# Nanobody design review: a fungal KOW domain-containing protein

The target was a KOW domain-containing protein from Fungi.

Target sequence: MSSTLSKDLRAKHNVRSIPVVKGDEVIVTRGTHKGREGKVINVYRKKWVIHIDHLVREKVSGKSAPIGIHPSNVAITTLKINKDREEILKRKAAGREARAN

Starting nanobody, numbered sequentially along the chain: QVQLVESGGGLVQPGGSLRLSCAASGISYDDYNWGWYRQAPGKQRELVARSYSDGGIRYADSVKGRFTISRDNDKSTVYLQMNSLKPEDTAVYYCNILYIDDDDGDVYRSWGQGTQVTVSS

Structure prediction before any mutation:
Amino acid sequence: MSSTLSKDLRAKHNVRSIPVVKGDEVIVTRGTHKGREGKVINVYRKKWVIHIDHLVREKVSGKSAPIGIHPSNVAITTLKINKDREEILKRKAAGREARAN
Amino acid sequence: QVQLVESGGGLVQPGGSLRLSCAASGISYDDYNWGWYRQAPGKQRELVARSYSDGGIRYADSVKGRFTISRDNDKSTVYLQMNSLKPEDTAVYYCNILYIDDDDGDVYRSWGQGTQVTVSS
């Protein structure tokens, strides 16, 4: 369940994409909700969807339901950083440098 | 290359008002998101206000009812009207632009240099 990084993050980390996680900030790049931003609040790997904070539709009952977005339709603009994410970023960047040579 | 220049910061007494401006150069799109962020000493940068390309607006809870974001696409400028200022609003304020390039589908982001706002009696 990977999403593309924004251009500034690609340049900073030398990585094109990373698996999206809860806590990442994203922008929707395709579809009806293109241009909407928010924090990822849920990741459903079996269904291949994520939920983004404040991205909801209103039901007939008046309640809000989250809108499911496929990770291929978002770009990560802010990474939630922890030790595991740093290791993934380093490994991917090293692989890209090796291929560039 | 988009370049952003903030202005309008300064020193103001509690309860006062300031209007920040952010002018962009190098912009060829009207489909962009503008934002105002702030960073106080020793704290992480935080969202203050966001103006989405579709017309939607979002504010941090701490500034709702006191701050107003607006944009003038003809002048490539975004504003932050700050009323009822409190000492807690003291920070460097940054503007930010985020857009999706229709030609390549990539997401671009630019930050301004920041303008200092100090609220002190």

All structures and outcomes here were predicted by computation, and none was measured experimentally.

## Round 1: N33S, I100P, V107I

Binder N33 in CDR1 hydrogen-bonded to target E37 and the G35 backbone. In CDR3, I100 lay against target I27, T29 and K34, while V107 touched target S6, I27 and A75 and shared a backbone hydrogen bond with K7.

The modelled interface deteriorated, and the starting sequence remained the working design. The variant could not be placed reliably, so its contacts offered no explanation.

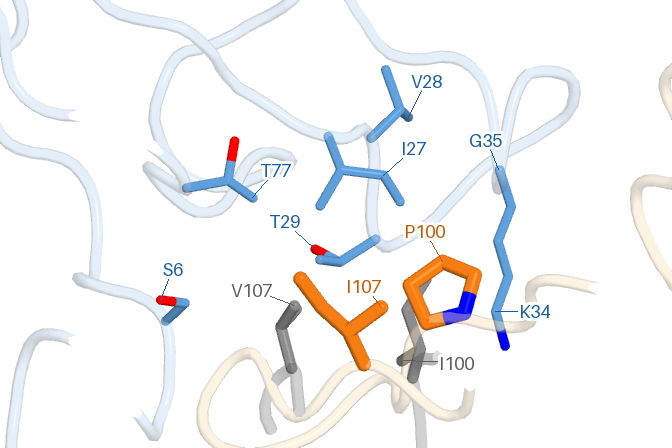
Binder I100P and V107I near target S6, I27 and K34, with old side chains gray, new ones orange and target residues blue. The close-ups each come from a single predicted structure, whose polar contacts are dashed; the text goes by what most predictions agree on, which may be fewer bonds.

## Round 2: D106E, R109Q

In CDR3, binder D106 formed salt bridges with target K7 and R10. Binder R109 paired with target D8, touched T77 and hydrogen-bonded to its backbone.

These replacements improved the modelled interface and entered the working design. E106 kept the R10 bridge and still touched K7, while Q109 hydrogen-bonded to D8 and the T77 backbone. A neutral amide apparently sufficed beside D8, although neither replacement could be credited alone.

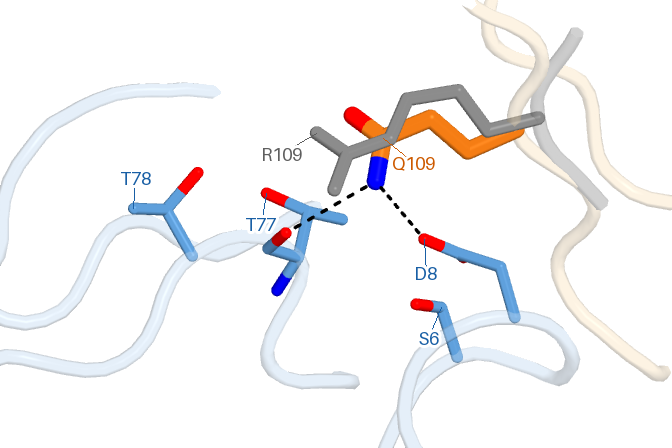
Binder R109Q beside target D8 and T77.

## Round 3: R58K, E106Y, V107L, Y108F

Binder R58 in CDR2 touched target H54. In CDR3, E106 paired with target R10, V107 sat against target S6, I27 and A75, and Y108 met target K7.

A large deterioration of the modelled interface followed, and the set was discarded. No dependable binding geometry emerged, so lost charge could not be separated from altered packing.

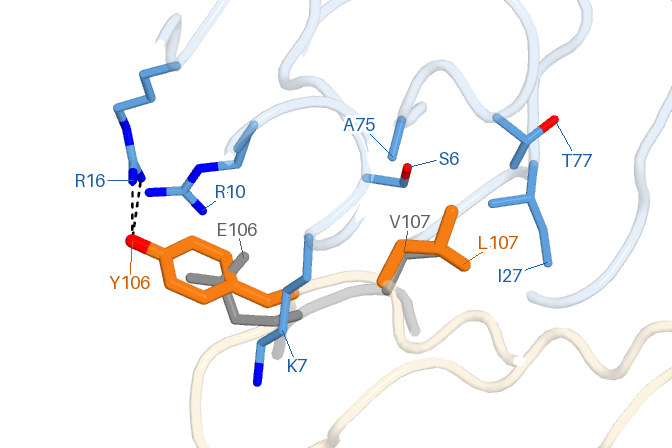
Binder V107L and E106Y near target K7, R10 and I27.

## Round 4: D102K, E106M

Both CDR3 acids formed salt bridges, binder D102 with target K34 and binder E106 with target R10.

The modelled interface was essentially unchanged, and the working design stood. K102 had no persistent partner, while M106 lay along target K7 and R10. Either these bridges contributed little, or methionine packing offset their loss.

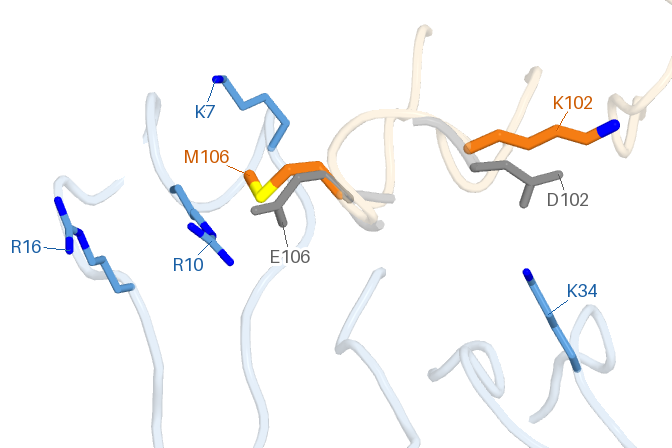
Binder E106M and D102K with target K7, R10 and K34.

## Round 5: R50E, E106L

Binder R50 in CDR2 formed a salt bridge with target E37, and binder E106 did likewise with target R10.

The pair was dropped after the modelled interface deteriorated. E50 brought a negative charge against E37, and L106 touched only target K7. Repulsion and lost charge pairing probably outweighed the gains, which included a bridge from binder D54 to target R36.

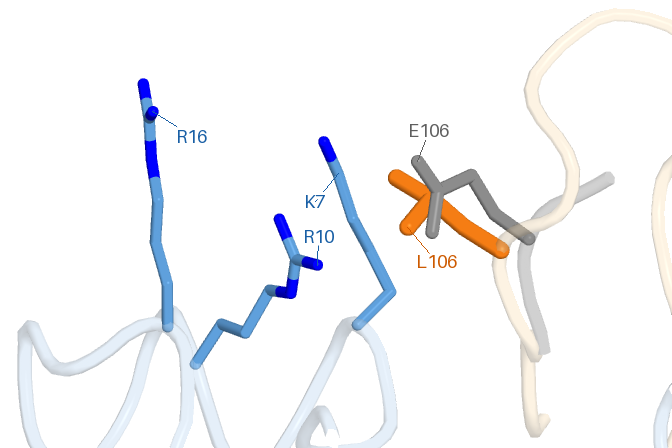
Binder E106L beside target K7 and R10.

## Round 6: Y52L, L98I, E106D

Binder Y52 in CDR2 rested against target E37. In CDR3, L98 touched target I27 and T77, and E106 paired with target R10.

Here the modelled interface improved, and all three replacements were carried forward. L52 still touched E37, I98 retained only T77, and D106 again bridged target K7 as well as R10. The restored bridge may have helped, but glutamate had also been part of an improvement, so the benefit could have come from L52 or I98.

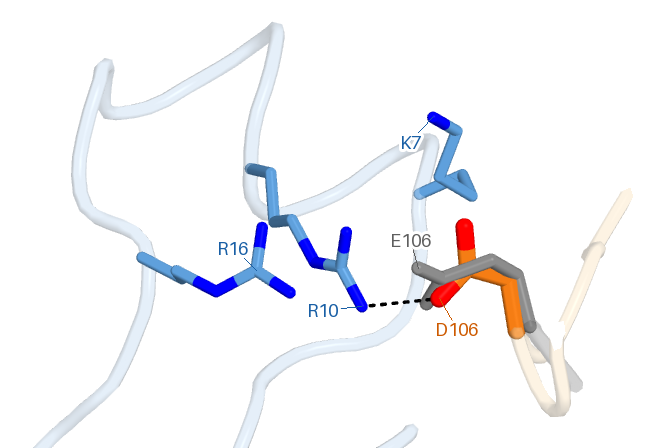
Binder E106D beside target K7 and R10.

## Round 7: N33Y, L52N

Binder N33 hydrogen-bonded to target G35 and E37, and binder L52 leaned on that same glutamate.

With these replacements the modelled interface deteriorated, and neither was kept. Y33 merely touched G35, and N52 had no lasting contact. Binder framework residues Q44 and R45 gained hydrogen bonds to target K39 and T78, respectively, suggesting that the nanobody had shifted as its hold around E37 loosened.

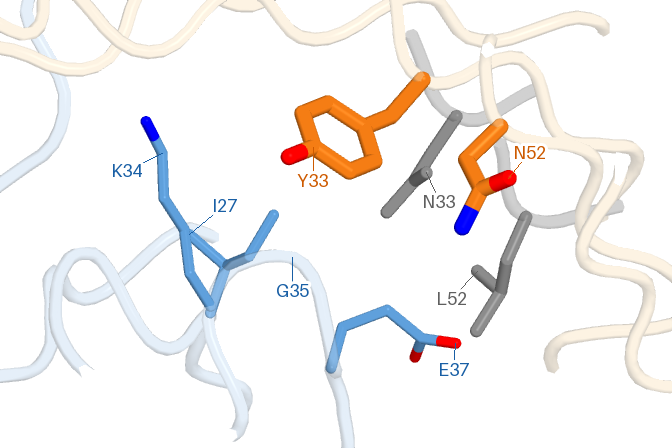
Binder N33Y and L52N near target G35 and E37.

## Round 8: N33D, R58K, D106E, V107I

Binder N33 hydrogen-bonded to target G35 and E37, and binder R58 to target H54. In CDR3, D106 bridged target K7 and R10, while V107 nestled against target S6, I27 and A75.

The modelled interface deteriorated sharply, leaving the working design as it was. The prediction gave no trustworthy placement. Repulsion between D33 and E37 was plausible, but no contacts could confirm it.

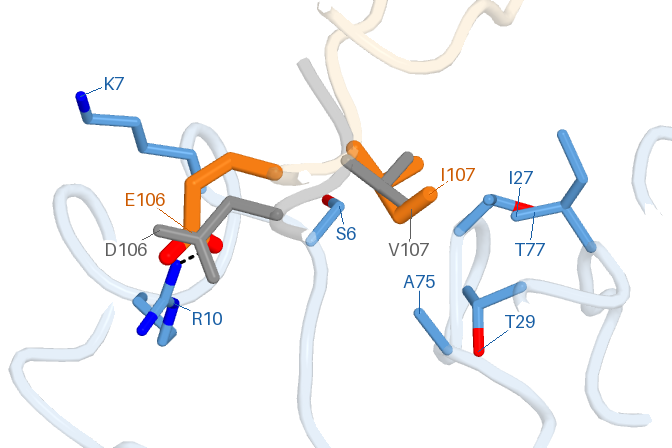
Binder V107I and D106E near target K7, R10 and I27.

## Round 9: R50F, Y108W

Binder R50 was a charge partner of target E37, and binder Y108 lay along target K7.

This pair made the modelled interface deteriorate and was set aside. F50 still touched E37, and W108 still touched K7. As in round 5, losing the arginine's salt bridge was the likely cost, since a phenyl ring cannot balance a carboxylate's charge.

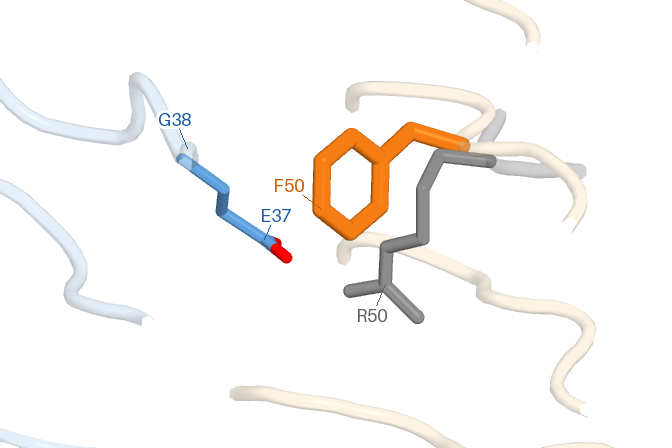
Binder R50F beside target E37 and G38.

## Round 10: W34M, G56Y

Neither binder W34 in CDR1 nor binder G56 in CDR2 touched the target consistently.

An improvement in the modelled interface brought both replacements into the working design. M34 made no regular contact, but Y56 settled against target R36, as did binder L52. Binder R58 left target H54 for salt bridges with target E25 and E37. Aromatic rings suit arginine's flat guanidinium group, making Y56 the likelier contributor, though an indirect effect of M34 remained possible.

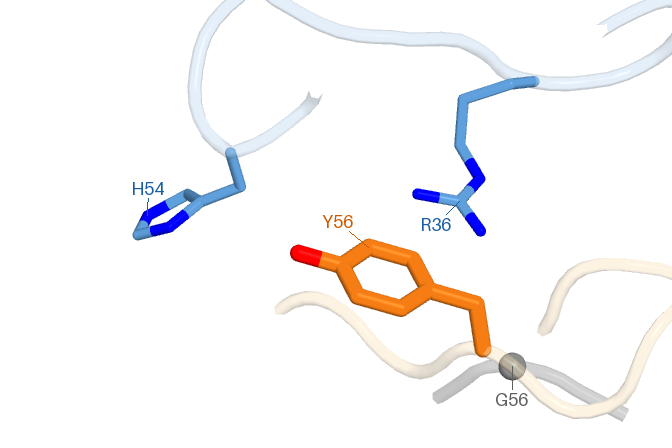
Binder G56Y with target R36 and H54.

## Round 11: L52K, Q109R

Binder L52 covered target R36 and E37, while binder Q109 hydrogen-bonded to target D8 and the T77 backbone.

The deterioration of the modelled interface was severe, and both were rejected. K52 touched only target G35, R109 held T77 but not D8, and binder R58 lost its salt bridges. Because R109 had been accommodated in the starting design, the new lysine near positively charged R36 was the stronger suspect.

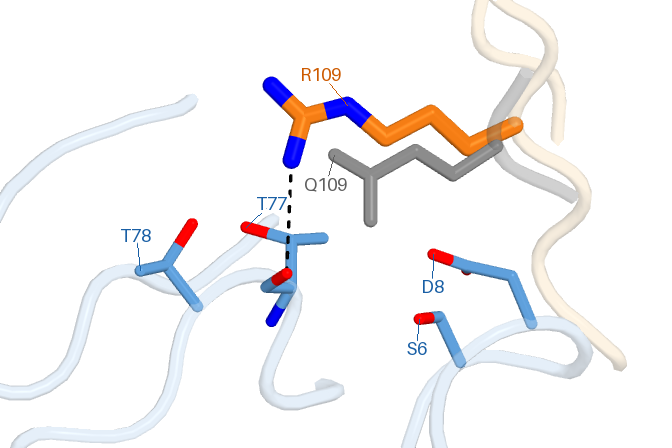
Binder Q109R beside target D8 and T77.

## Round 12: D106G, V107I

Binder D106 paired with target K7 and R10. Its neighbour V107 contacted target S6, I27 and A75 and bonded to the K7 backbone.

The working design stayed in place because the modelled interface deteriorated. G106 only grazed K7, while I107 kept the backbone bond but traded I27 for target T29. Methionine had been tolerated at 106 in round 4, so lost packing or a looser loop may have mattered more than charge.

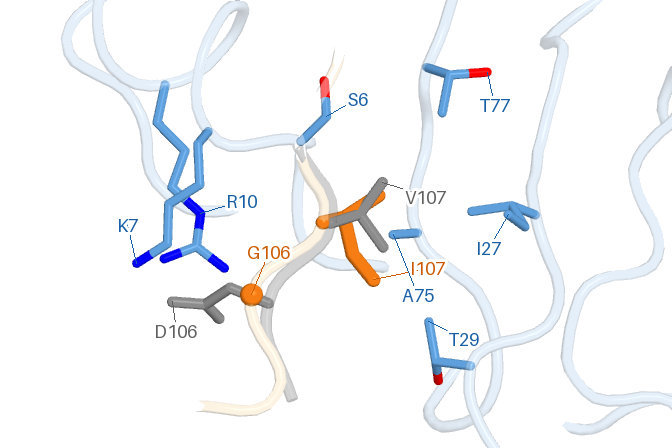
Binder V107I and D106G near target K7, I27 and T29.

## Round 13: R58Y, Q109N

Binder R58 bridged target E25 and E37, and binder Q109 hydrogen-bonded to target D8 and T77.

The modelled interface deteriorated, so neither was retained. Y58 hydrogen-bonded to E37 and touched target H54, but lacked the charge for salt bridges. The shorter N109 kept the T77 bond and lost the one to D8. Either loss could have explained the result.

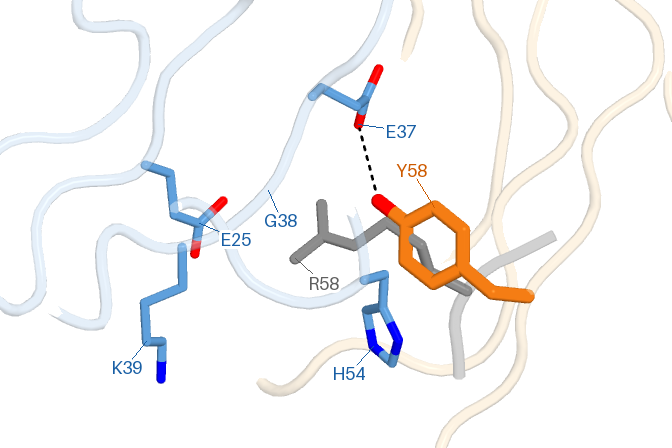
Binder R58Y among target E25, E37 and H54.

## Round 14: L52D, D106P

Binder L52 lay across target R36 and E37, and binder D106 engaged target K7 and R10.

Together these caused the modelled interface to deteriorate greatly, and they went no further. D52 put its negative charge near E37, P106 touched K7 without salt bridges, and binder R58 lost its bridge to target E25. Repulsion probably contributed, and proline may also have strained CDR3.

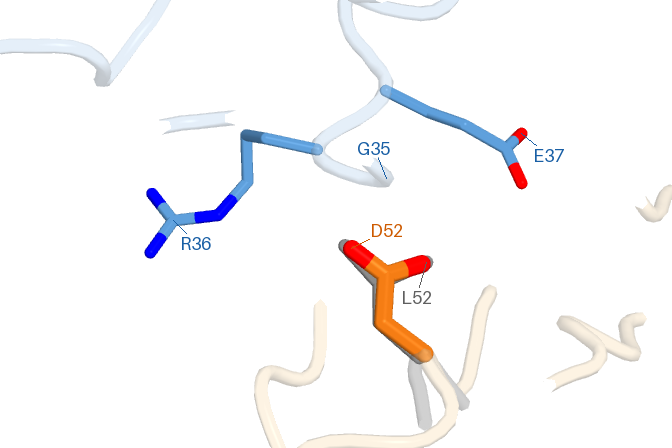
Binder L52D beside target R36 and E37.

## Round 15: Y29A, I57L, Y99W, D103Y

Binder Y29 in CDR1, I57 in CDR2, and Y99 and D103 in CDR3 all lacked sustained target contacts.

All four replacements joined the working design, as the modelled interface improved. The new side chains had no stable target partners either, although binder R58 added packing against target E37. The contacts did little to explain the gain, which may have reflected loop shape.

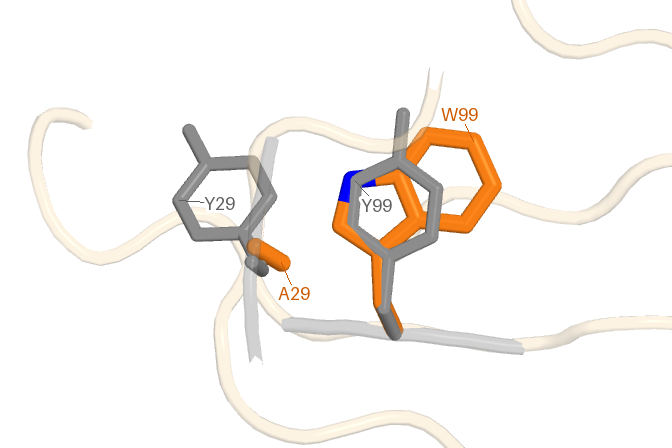
Binder Y29A and Y99W, with no target residue near enough to draw.

## Round 16: Y56W, I100W, Y108Q

On the binder, Y56 touched target R36, I100 touched target I27 and K34, and Y108 touched target K7.

The modelled interface deteriorated with this set, which was not adopted. Each new residue kept those partners, while W56 added target H54 and W100 added target G35. However, binder D106 lost its hold on K7, suggesting that the replacements had displaced part of CDR3.

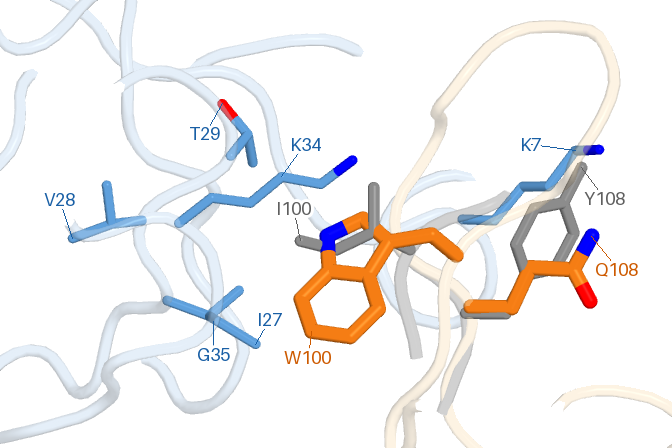
Binder I100W and Y108Q near target K7, I27 and K34.

## Round 17: R58N, I98L, Y108W, Q109G

Binder R58 paired with target E25 and E37. In CDR3, I98 touched target T77, Y108 touched target K7, and Q109 hydrogen-bonded to target D8 and T77.

None was carried forward, since the modelled interface deteriorated. N58 only brushed target H54, and G109 scarcely reached D8. L98 and W108 kept their partners, with L98 adding E37, so the shortened side chains at 58 and 109 seemed the likelier cause.

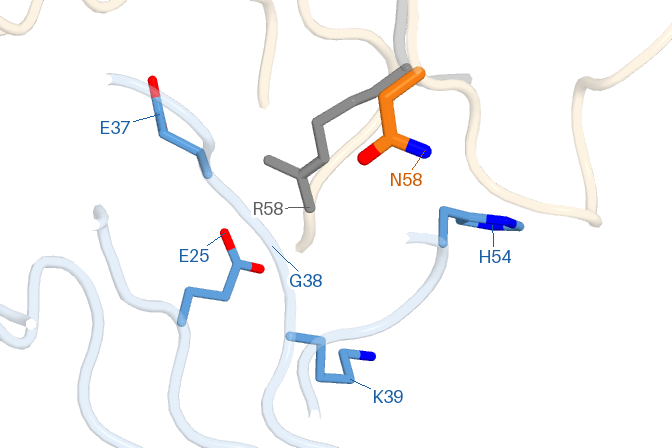
Binder R58N among target E25, E37 and H54.

## Round 18: D106N, V107N

Binder D106 bridged target K7 and R10. Binder V107 fitted against target S6, I27 and A75 while bonding to the K7 backbone.

The modelled interface deteriorated steeply, and the pair was discarded. N106 made only glancing contact with K7 and R10, and N107 lost A75 and the backbone bond. A polar amide probably suited this largely nonpolar patch poorly, pulling the loop out of alignment.

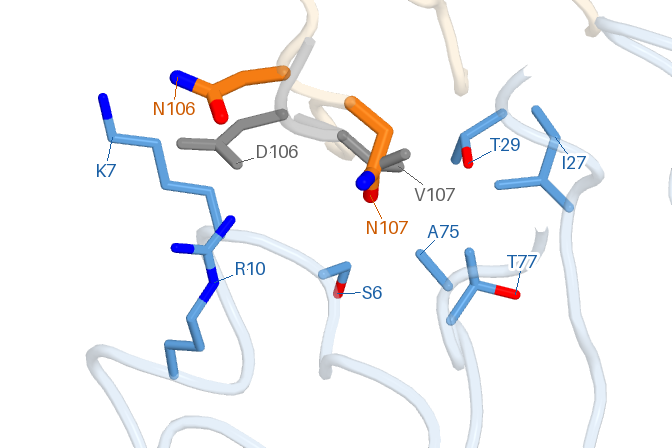
Binder V107N and D106N near target K7, R10 and A75.

## Round 19: L52Y, R58Y, I100S, V107L

In the binder's CDR2, L52 touched target R36 and E37, and R58 bridged target E25 and E37. In CDR3, I100 and V107 both rested on target I27.

A major deterioration of the modelled interface ruled out this set. No reliable complex was predicted, leaving the cause unresolved. Every variant that could not be placed had replaced V107, although rounds 12 and 18 showed that replacing it did not always prevent docking.

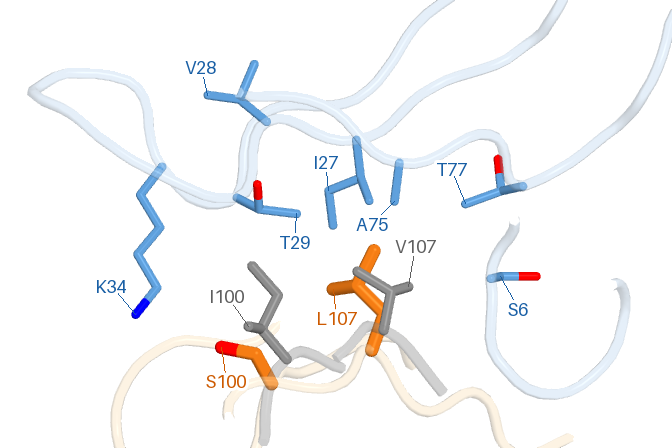
Binder V107L and I100S near target I27, K34 and A75.

## The resulting design and what the predictions favored

The best design came from round 15 and carried Y29A, W34M, Y52L, G56Y, I57L, L98I, Y99W, D103Y and R109Q. Its modelled interface was greatly improved over the start and was predicted with confidence.

Final sequence: QVQLVESGGGLVQPGGSLRLSCAASGISADDYNMGWYRQAPGKQRELVARSLSDGYLRYADSVKGRFTISRDNDKSTVYLQMNSLKPEDTAVYYCNIIWIDDYDGDVYQSWGQGTQVTVSS

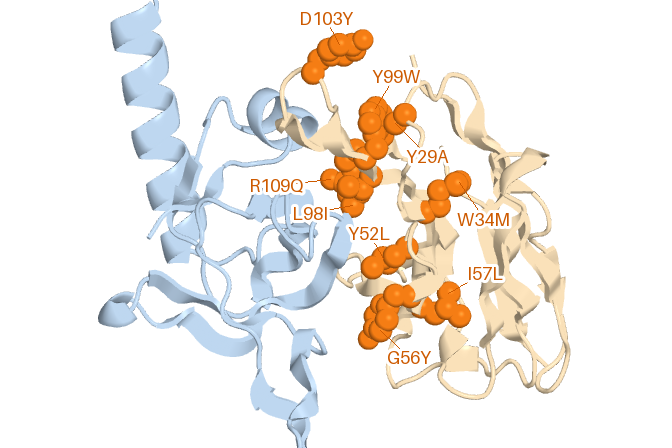
The whole final complex, with the target pale blue, the binder pale orange and side chains that differ from the start as orange spheres.

Around target E37, the predictions favored a small hydrogen-bonding amide at binder position 33 and arginines at 50 and 58, the latter also reaching target E25. Target R36 was best served by the binder's aliphatic L52, acidic D54 and aromatic Y56.

In CDR3, they favored compact hydrophobic side chains: I98 on target T77, and I100 and V107 on target I27, with V107 also bonding to the target's K7 backbone. Binder D106 suited target K7 and R10, although glutamate and methionine were tolerated. Binder Y108 lay against target K7, and binder Q109 was long enough to hydrogen-bond to both target D8 and T77. The bridge from binder D102 to target K34 appeared dispensable.

Because replacements always came in groups, these preferences remained inferences. On the binder, the predictions argued against acids near target E37, charged or amide side chains at 52, loss of either arginine, glycine or proline at 106, and anything bulkier or more polar than valine at 107.